# A Helical Minibinder Against RNA Polymerase Subunit Beta

One arginine on a helix of the target meets the starting binder in three ways: through a salt bridge, a hydrogen bond to the backbone, and contact with a nonpolar side chain. The target sequence comes from DNA-directed RNA polymerase subunit beta, and the binder is a 64-residue minibinder of two helices joined by a loop.

Target sequence: MSENPASSGSGPVRHHKPKPFAPVDFEPFAGGADPARVSEAAHLAAQALVRRGRESDDPEVTRRLVRLADEQGLDAIAEMWSESPARSLPGALWRLYALRAATKQDPERISVYFTAGKDTAQVSHAVAGVAEPPGAEELTAMADAILSGAFDGEFDVALERSAAFCRVVALGQATVADSAEWANSQHATKLTRSAHQLVKTAEDLEASAKAWRRGQLD

Starting binder: SEEELKLARKYKKFSDGLLKFAYMVWKKYKKMSDEKAAKVLRGIAIDLYNTGMMLYNEYVKVMQ

Backbone model:
Amino acid sequence: MSENPASSGSGPVRHHKPKPFAPVDFEPFAGGADPARVSEAAHLAAQALVRRGRESDDPEVTRRLVRLADEQGLDAIAEMWSESPARSLPGALWRLYALRAATKQDPERISVYFTAGKDTAQVSHAVAGVAEPPGAEELTAMADAILSGAFDGEFDVALERSAAFCRVVALGQATVADSAEWANSQHATKLTRSAHQLVKTAEDLEASAKAWRRGQLD
Amino acid sequence: SEEELKLARKYKKFSDGLLKFAYMVWKKYKKMSDEKAAKVLRGIAIDLYNTGMMLYNEYVKVMQ
């Protein structure tokens, strides 16, 4: 069985018809230009990744999908998902991908905010546990585990872990912003804005986790 | 129109991304020794390919 996909070539400006490699279940559409097709594609792609990952509890599938995301990036697919509602399956999946990408881009900076947030939470809430803040490598591993959870059938857990992560970082950003306001008010303003955005993201992820458990995240 | 051309560019961009990722998954499935895992990756690649082709067909309709 020959199943090797053809590679696209480079050349003069023209339209390239993608070569088929496994066109088993085609369902052609008729009609003109329709913005709803982008939304439909976003949902179908998100369902393919999350639903089929749930069909297997084999960690090899999860590991391969995470590795592919690292090797080639999902930038175009993630951009497509970013246009979906925040409390939809593609919107939630985009937020997991974006959070992981942001964490991996500057894990030392995220570690500063996470540590500040965790310390603030411990003072406000008597919580025994971790004696030392996570380093950049540990935060990167946490971000990888969250995305892996989306692919291995524990999507609601991945969403809740991501929300908790966002809340700790947001608390840390707010704490640092309070300390920095006298010396650098522009920086403090940016951190306060970012913290607010992360709290909104956490609320959306939490709502999506609840919707997922009810079978209502679409 | 300008709105239709902007939508066509989205169709093309997203189709290219879906097909590229589908191809990468397709290559990985063929290297799997575990038949159950290979079947799951194969299904994902097919779903992404069909989704990409849906957007490609919409792109062609606009550009005709």
């Amino acid at each position: 069985m020959s199943e090797n996909p053809a590679s696209s070539g480079s050349g003069p400006v023209r339209h390239h018809k993608p070569k088929p490699f496994a066109p088993v279940d085609f369902e052609p559409f008729a009609g003109g230009a329709d913005p709803a097709r982008v939304s439909e594609a976003a949902h179908l792609a998100a369902q393919a990744l999350v639903r089929r990952g749930r069909e297997s509890d084999d960690p090899e599938v999860t590991r391969r999908l995470v590795r592919l995301a690292d090797e080639q990036g999902l930038d175009a697919i993630a951009e497509m998902w970013s246009e979906s509602p925040a409390r939809s399956l593609p919107g939630a999946l985009w937020r997991l991908y974006a959070l992981r990408a942001a964490t991996k881009q500057d894990p030392e900076r995220i570690s500063v905010y996470f540590t500040a947030g965790k310390d603030t939470a411990q003072v406000s809430h008597a919580v025994a546990g971790v004696a030392e803040p996570p380093g950049a490598e540990e935060l990167t591993a946490m971000a990888d585990a969250i995305l892996s959870g989306a692919f291995d059938g524990e999507f609601d857990v991945a969403l809740e872990r991501s929300a908790a992560f966002c809340r700790v970082v947001a608390l840390g950003q707010a704490t640092v912003a309070d300390s920095a306001e006298w010396a650098n008010s522009q920086h403090a303003t940016k951190l306060t804005r970012s913290a607010h955005q992360l709290v909104k993201t956490a609320e959306d992820l939490e709502a999506s986790a609840k919707a997922w458990r009810r079978g209502q995240l679409d | 129109s300008e709105e239709e051309l902007k939508l066509a560019r989205k169709y093309k961009k997203f189709s290219d991304g879906l097909l590229k990722f589908a191809y990468m998954v397709w290559k990985k499935y063929k290297k799997m020794s575990d038949e159950k895992a290979a079947k799951v990756l194969r299904g994902i690649a097919i779903d992404l390919y069909n989704t990409g082709m849906m957007l490609y067909n919409e792109y062609v309709k606009v550009m005709q």

The arginine is target R52, which faces the binder's second helix. Each step below makes one or two replacements in the best design so far and is judged against it. All structures and changes in binding are computed predictions, unconfirmed by measurement.

## Step 1: D47N

Binder D47, in the second helix, lies against target A48 and forms the salt bridge with R52. With D47N, the predicted association with the target deteriorates, so aspartate stays.

The variant cannot be placed reliably on the target, leaving its contacts unknown. Asparagine has nearly the shape of aspartate, which points to the missing charge as the likely cause.

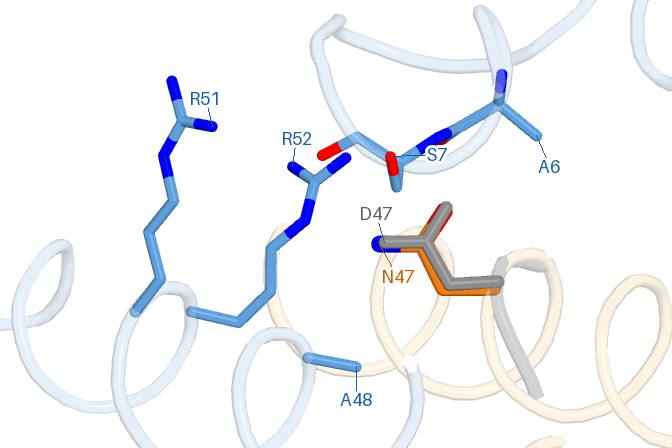
D47N, with the old side chain in gray, the new one in orange, and target residues including A48, R51 and R52 in blue. Only one of the repeated predictions is pictured each time, with dashes for its possible hydrogen bonds; the text follows the consensus of the predictions, so the two can differ.

## Step 2: M53E

Binder M53, in the second helix, touches target F26. Once M53E is introduced, the modelled interaction persists at about the same strength, and the replacement is not kept.

Glutamate finds no lasting partner, and a few contacts rearrange elsewhere. The contact between methionine and the aromatic ring apparently contributes little.

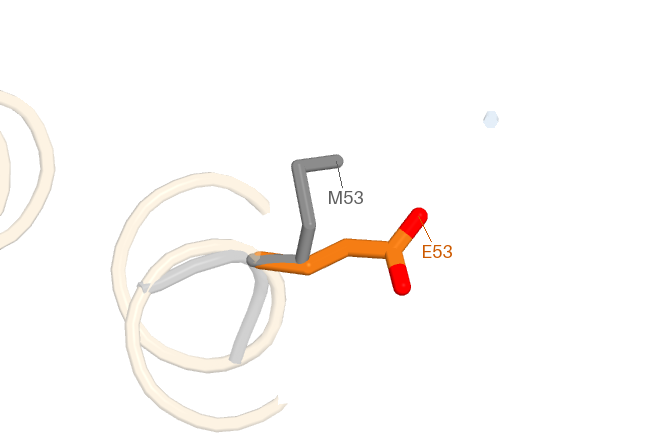
M53E, with the old binder laid onto the new pose and no target residue near enough to draw.

## Step 3: F14Y

Consider F14Y, in the first helix, where the binder's phenylalanine sits among target V38, E79 and M80. It helps predicted binding and is carried forward.

Tyrosine keeps those neighbors and adds a hydrogen bond to target E83. The benefit probably comes from the hydroxyl, which reaches a carboxylate while the ring stays packed.

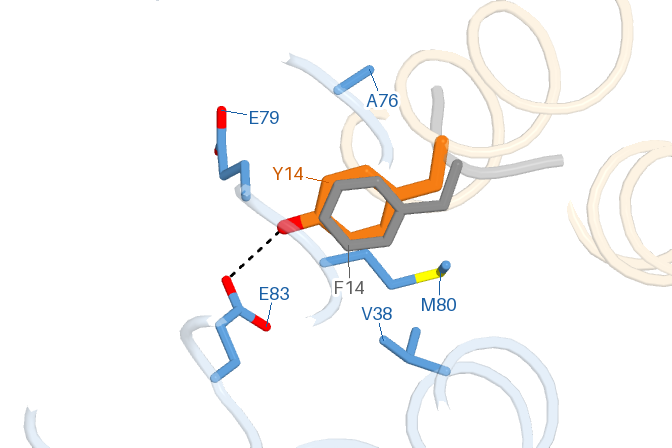
F14Y among target V38, A76, E79, M80 and E83.

## Step 4: L48P

Binder L48 rests on target A45 and A48 from the middle of the second helix. L48P is a large predicted loss for binding and is dropped.

No dependable pose emerges. Proline lacks the amide hydrogen that a helix needs, so it probably distorts this segment as well as removing leucine's cover of the alanines.

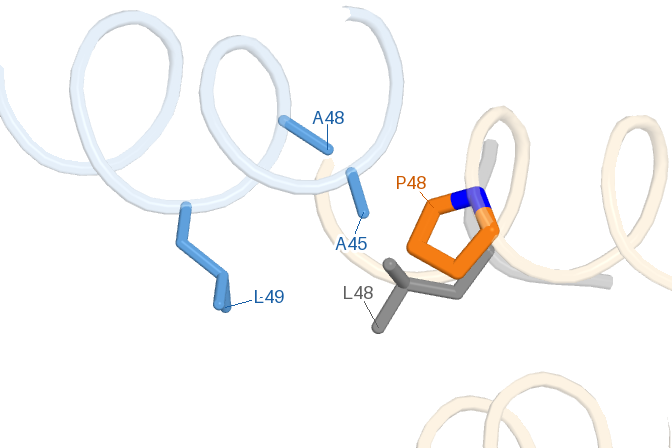
L48P laid onto the earlier design's pose, beside target A45, A48 and L49.

## Step 5: V40I

Binder V40, early in the second helix, contacts target E55 and S56. The V40I variant is predicted to bind less well than the best design so far, and valine remains.

Isoleucine touches target R52 and S56 but no longer E55. Its extra carbon may crowd the arginine, although the contacts alone do not establish this.

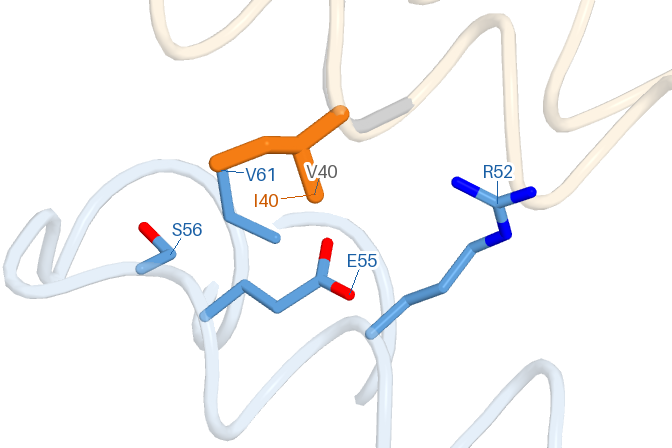
V40I near target R52, E55, S56 and V61, with the old binder laid onto the new pose.

## Step 6: Y23I+E58Q

Binder Y23, in the first helix, has no regular partner on the target, while E58, in the second, forms a salt bridge with target R37. With Y23I+E58Q, the computed association improves, and both replacements are kept.

I23 also makes no lasting contact. Q58 still lies against R37 without the salt bridge, and binder K13 settles against target E79. These contacts do not readily explain the gain, and neither replacement can be credited alone.

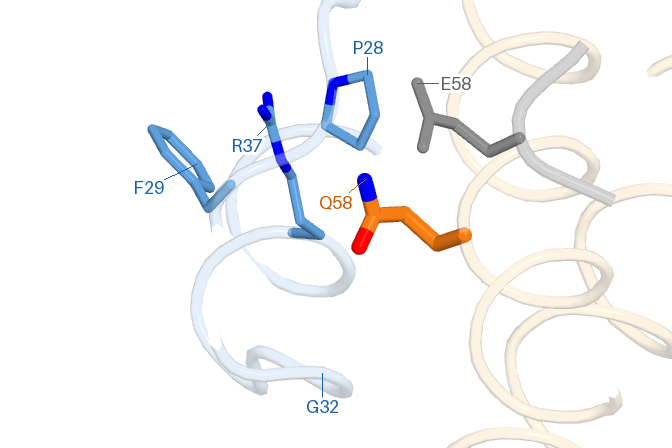
E58Q with target P28, F29, G32 and R37.

## Step 7: K61M

Binder K61, near the end of the second helix, has no stable target contact at this stage. Once K61M is introduced, the predicted interaction is essentially unaltered, so lysine stays.

Methionine only grazes target G31, suggesting that this position offers little surface to bury.

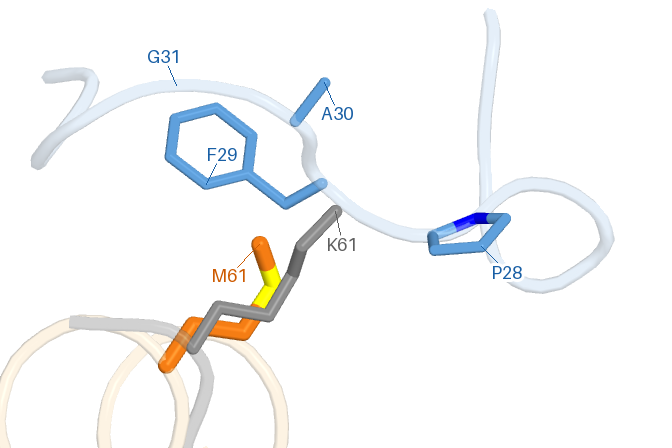
K61M near target P28, F29, A30 and G31.

## Step 8: I44V

Take I44V, which shortens a second-helix side chain that touches target R52 and L65. It hurts predicted binding and is set aside.

Valine still meets R52 but falls short of L65, and binder K13 loses its packing against target E79. Isoleucine probably fills the space between the chains more completely.

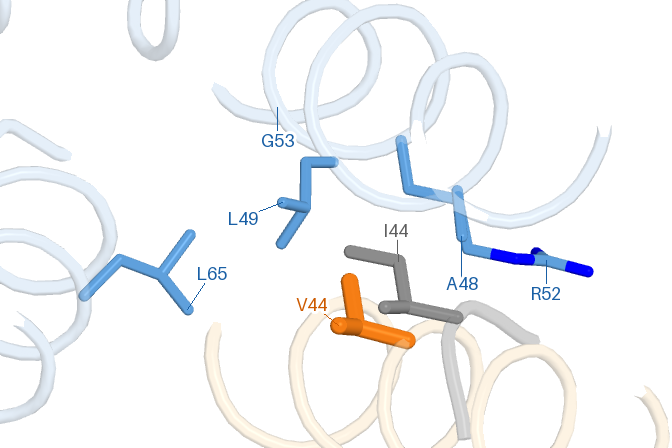
I44V among target A48, L49, R52, G53 and L65.

## Step 9: D47L

Binder D47 still adjoins target A48 and pairs with the charge of R52. D47L is a large loss for computed binding, and aspartate is retained.

Leucine touches both residues but cannot form the salt bridge. The backbone hydrogen bond from binder G43 to R52 also disappears, amid other contact changes. Together with D47N, this suggests that the carboxylate matters, perhaps partly by holding the arginine in position.

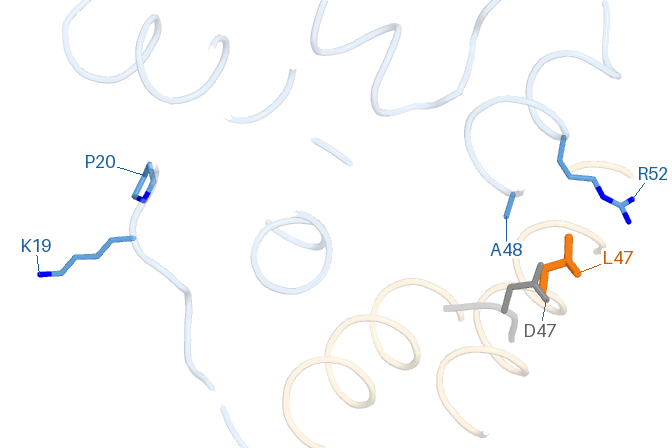
D47L with target K19, P20, A48 and R52.

## Step 10: G43E+M54W

In the binder's second helix, the G43 backbone hydrogen-bonds to target R52, and M54 lies over target E40 and A41. The G43E+M54W variant is predicted to bind far less well than the best design so far, and neither replacement is kept.

E43 forms a salt bridge with R52, W54 contacts target R37 instead of E40 and A41, and the binder shifts. Tryptophan may be too bulky for methionine's place, but the two effects are not separated.

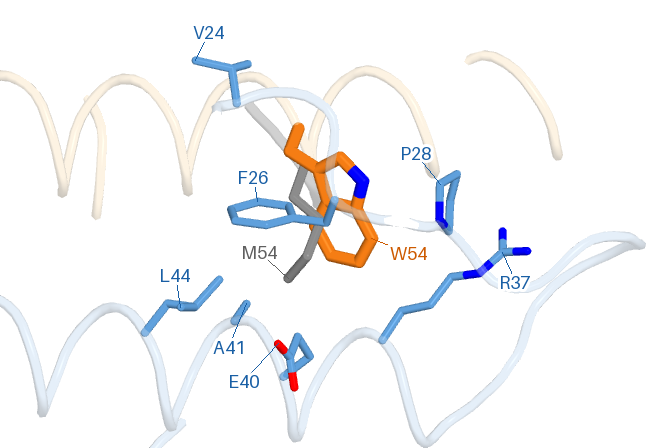
M54W among target residues including F26, R37, E40, A41 and L44.

## Step 11: V40T

Binder V40 now contacts target R52, S56 and V61. With V40T, the modelled association seems to hold, and valine is left in place.

Threonine keeps the same neighbors and closely matches valine in shape. Set beside V40I, this suggests that size matters more here than strictly nonpolar character.

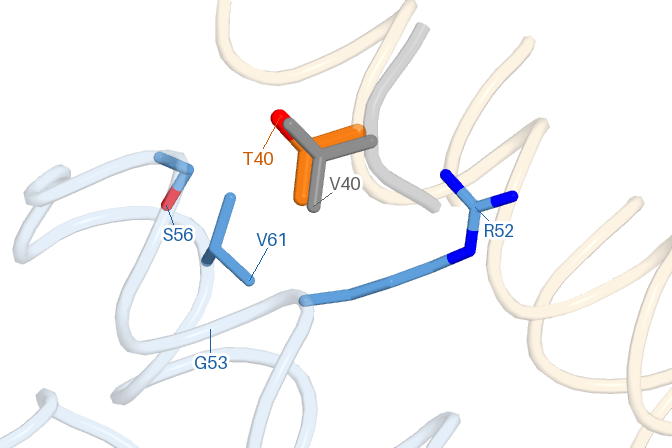
V40T beside target R52, G53, S56 and V61.

## Step 12: L7K

Binder L7, early in the first helix, covers target A33, D34 and P35, where a loop enters a helix. Once L7K is introduced, the predicted interaction weakens sharply, so leucine stays.

Lysine finds no steady partner, even with D34 nearby. The binder shifts, its Y11 and V62 leave A33, and Y11 loses its hydrogen bond to the D34 backbone. Leucine probably acts as a nonpolar anchor for this end of the interface.

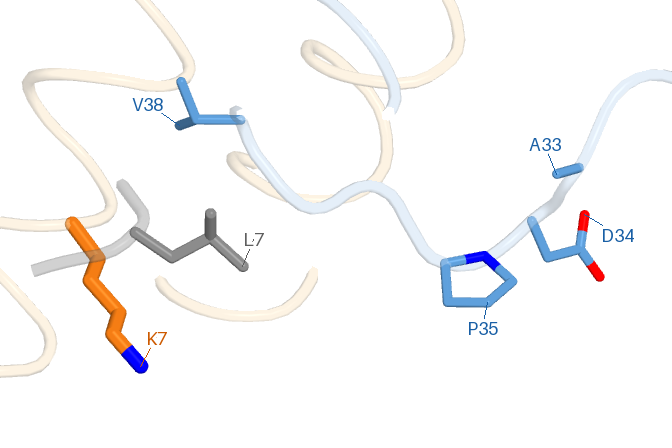
L7K near target A33, D34, P35 and V38.

## Step 13: Y11L+G43D

Consider Y11L+G43D. Binder Y11 touches target A33 and V38 and hydrogen-bonds to the D34 backbone, while binder G43 offers its own backbone to target R52. The pair leaves predicted binding about the same and is not adopted.

L11 only brushes V38, whereas D43 gains a salt bridge with R52. A loss at one site may offset a gain at the other, or both may matter little.

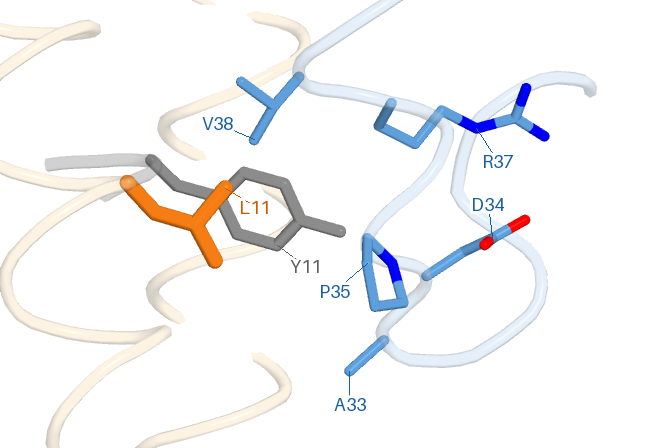
Y11L with target A33, D34, P35, R37 and V38.

## Step 14: K28E

Binder K28, late in the first helix, rests on target L68, close to the positive charge of R64. K28E is a predicted gain for binding and is carried forward.

Glutamate keeps the L68 contact and forms salt bridges with target R64 and R67. The pose adjusts, bringing binder Y14 against target E83, and binder F21 and M24 against target G73. Turning repulsion into attraction is the likely reason.

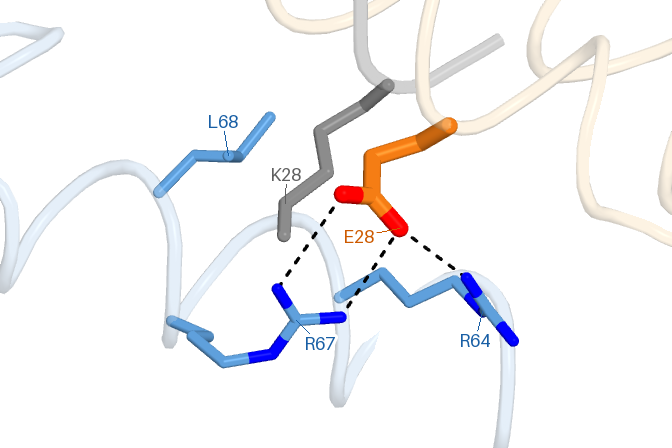
K28E beside target R64, R67 and L68.

## Step 15: K31I

Binder K31, at the end of the first helix, makes only glancing contact with target R64. The K31I variant is expected to bind about as well as the best design so far, and it is not kept.

Isoleucine is just as marginal, though contacts change elsewhere. This position is probably too peripheral for the removal of its charge to matter.

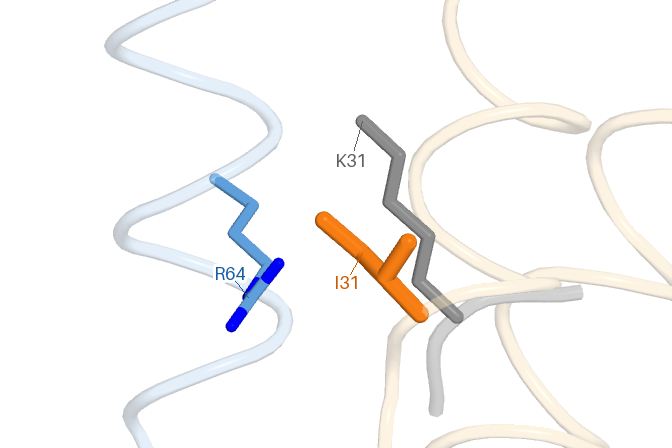
K31I near target R64.

## Step 16: W26Y+Q58E

Binder W26, in the first helix, now has no consistent target contact, and Q58 leans on target R37. With W26Y+Q58E, the computed association seems to hold, and the best design so far is unchanged.

Y26 likewise finds no partner, while E58 restores the salt bridge with R37. As in step 6, that bridge shows no clear advantage, although a second replacement clouds both comparisons.

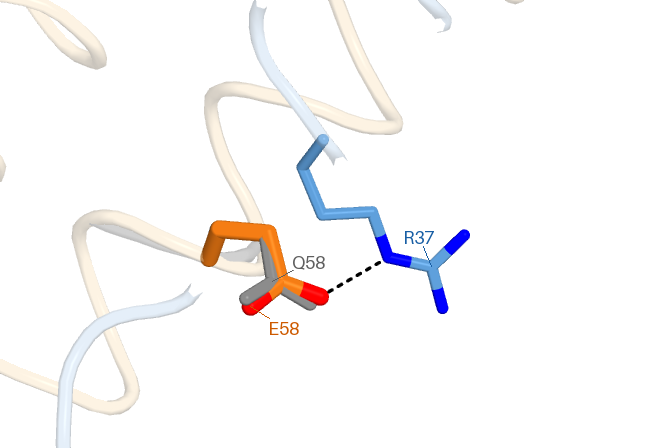
Q58E beside target R37, with the old binder laid onto the new pose.

## The resulting design

The best design overall carries F14Y+Y23I+K28E+E58Q. It is predicted to bind far better than the start, and its interface is modelled with confidence.

Final binder: SEEELKLARKYKKYSDGLLKFAIMVWKEYKKMSDEKAAKVLRGIAIDLYNTGMMLYNQYVKVMQ

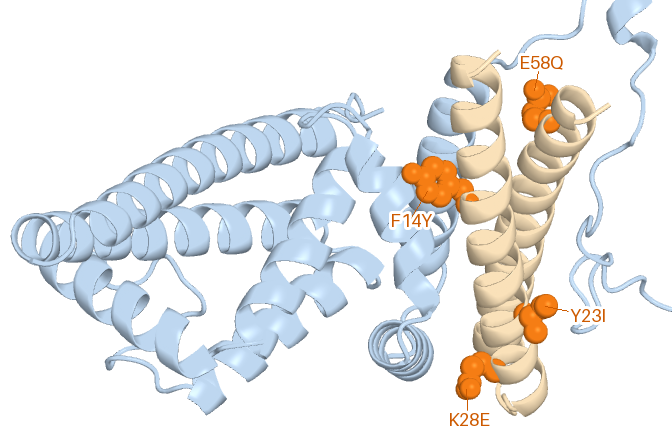
The whole final complex, with the target in pale blue, the binder in pale orange, and side chains that differ from the start as orange spheres.

## What this target wants from a binder

The predictions favor acidic side chains facing particular arginines: aspartate at binder position 47 for target R52, and glutamate at 28 for target R64 and R67. A salt bridge from position 58 to target R37 appears dispensable.

They also favor leucine at binder position 7 against target A33 to P35, isoleucine at 44 beside R52, and tyrosine at 14, where it can both pack and hydrogen-bond to target E83. Position 40 suits a compact side chain, valine or threonine. Binder L18, F21, L41 and L48 supply further nonpolar contact in the model, although of these only L48 is varied.

The changes to avoid, by these predictions, are a neutral residue at 47, lysine at 7 or 28, proline at 48, a shorter side chain at 44, added bulk at 40, and glutamate at 43 combined with tryptophan at 54.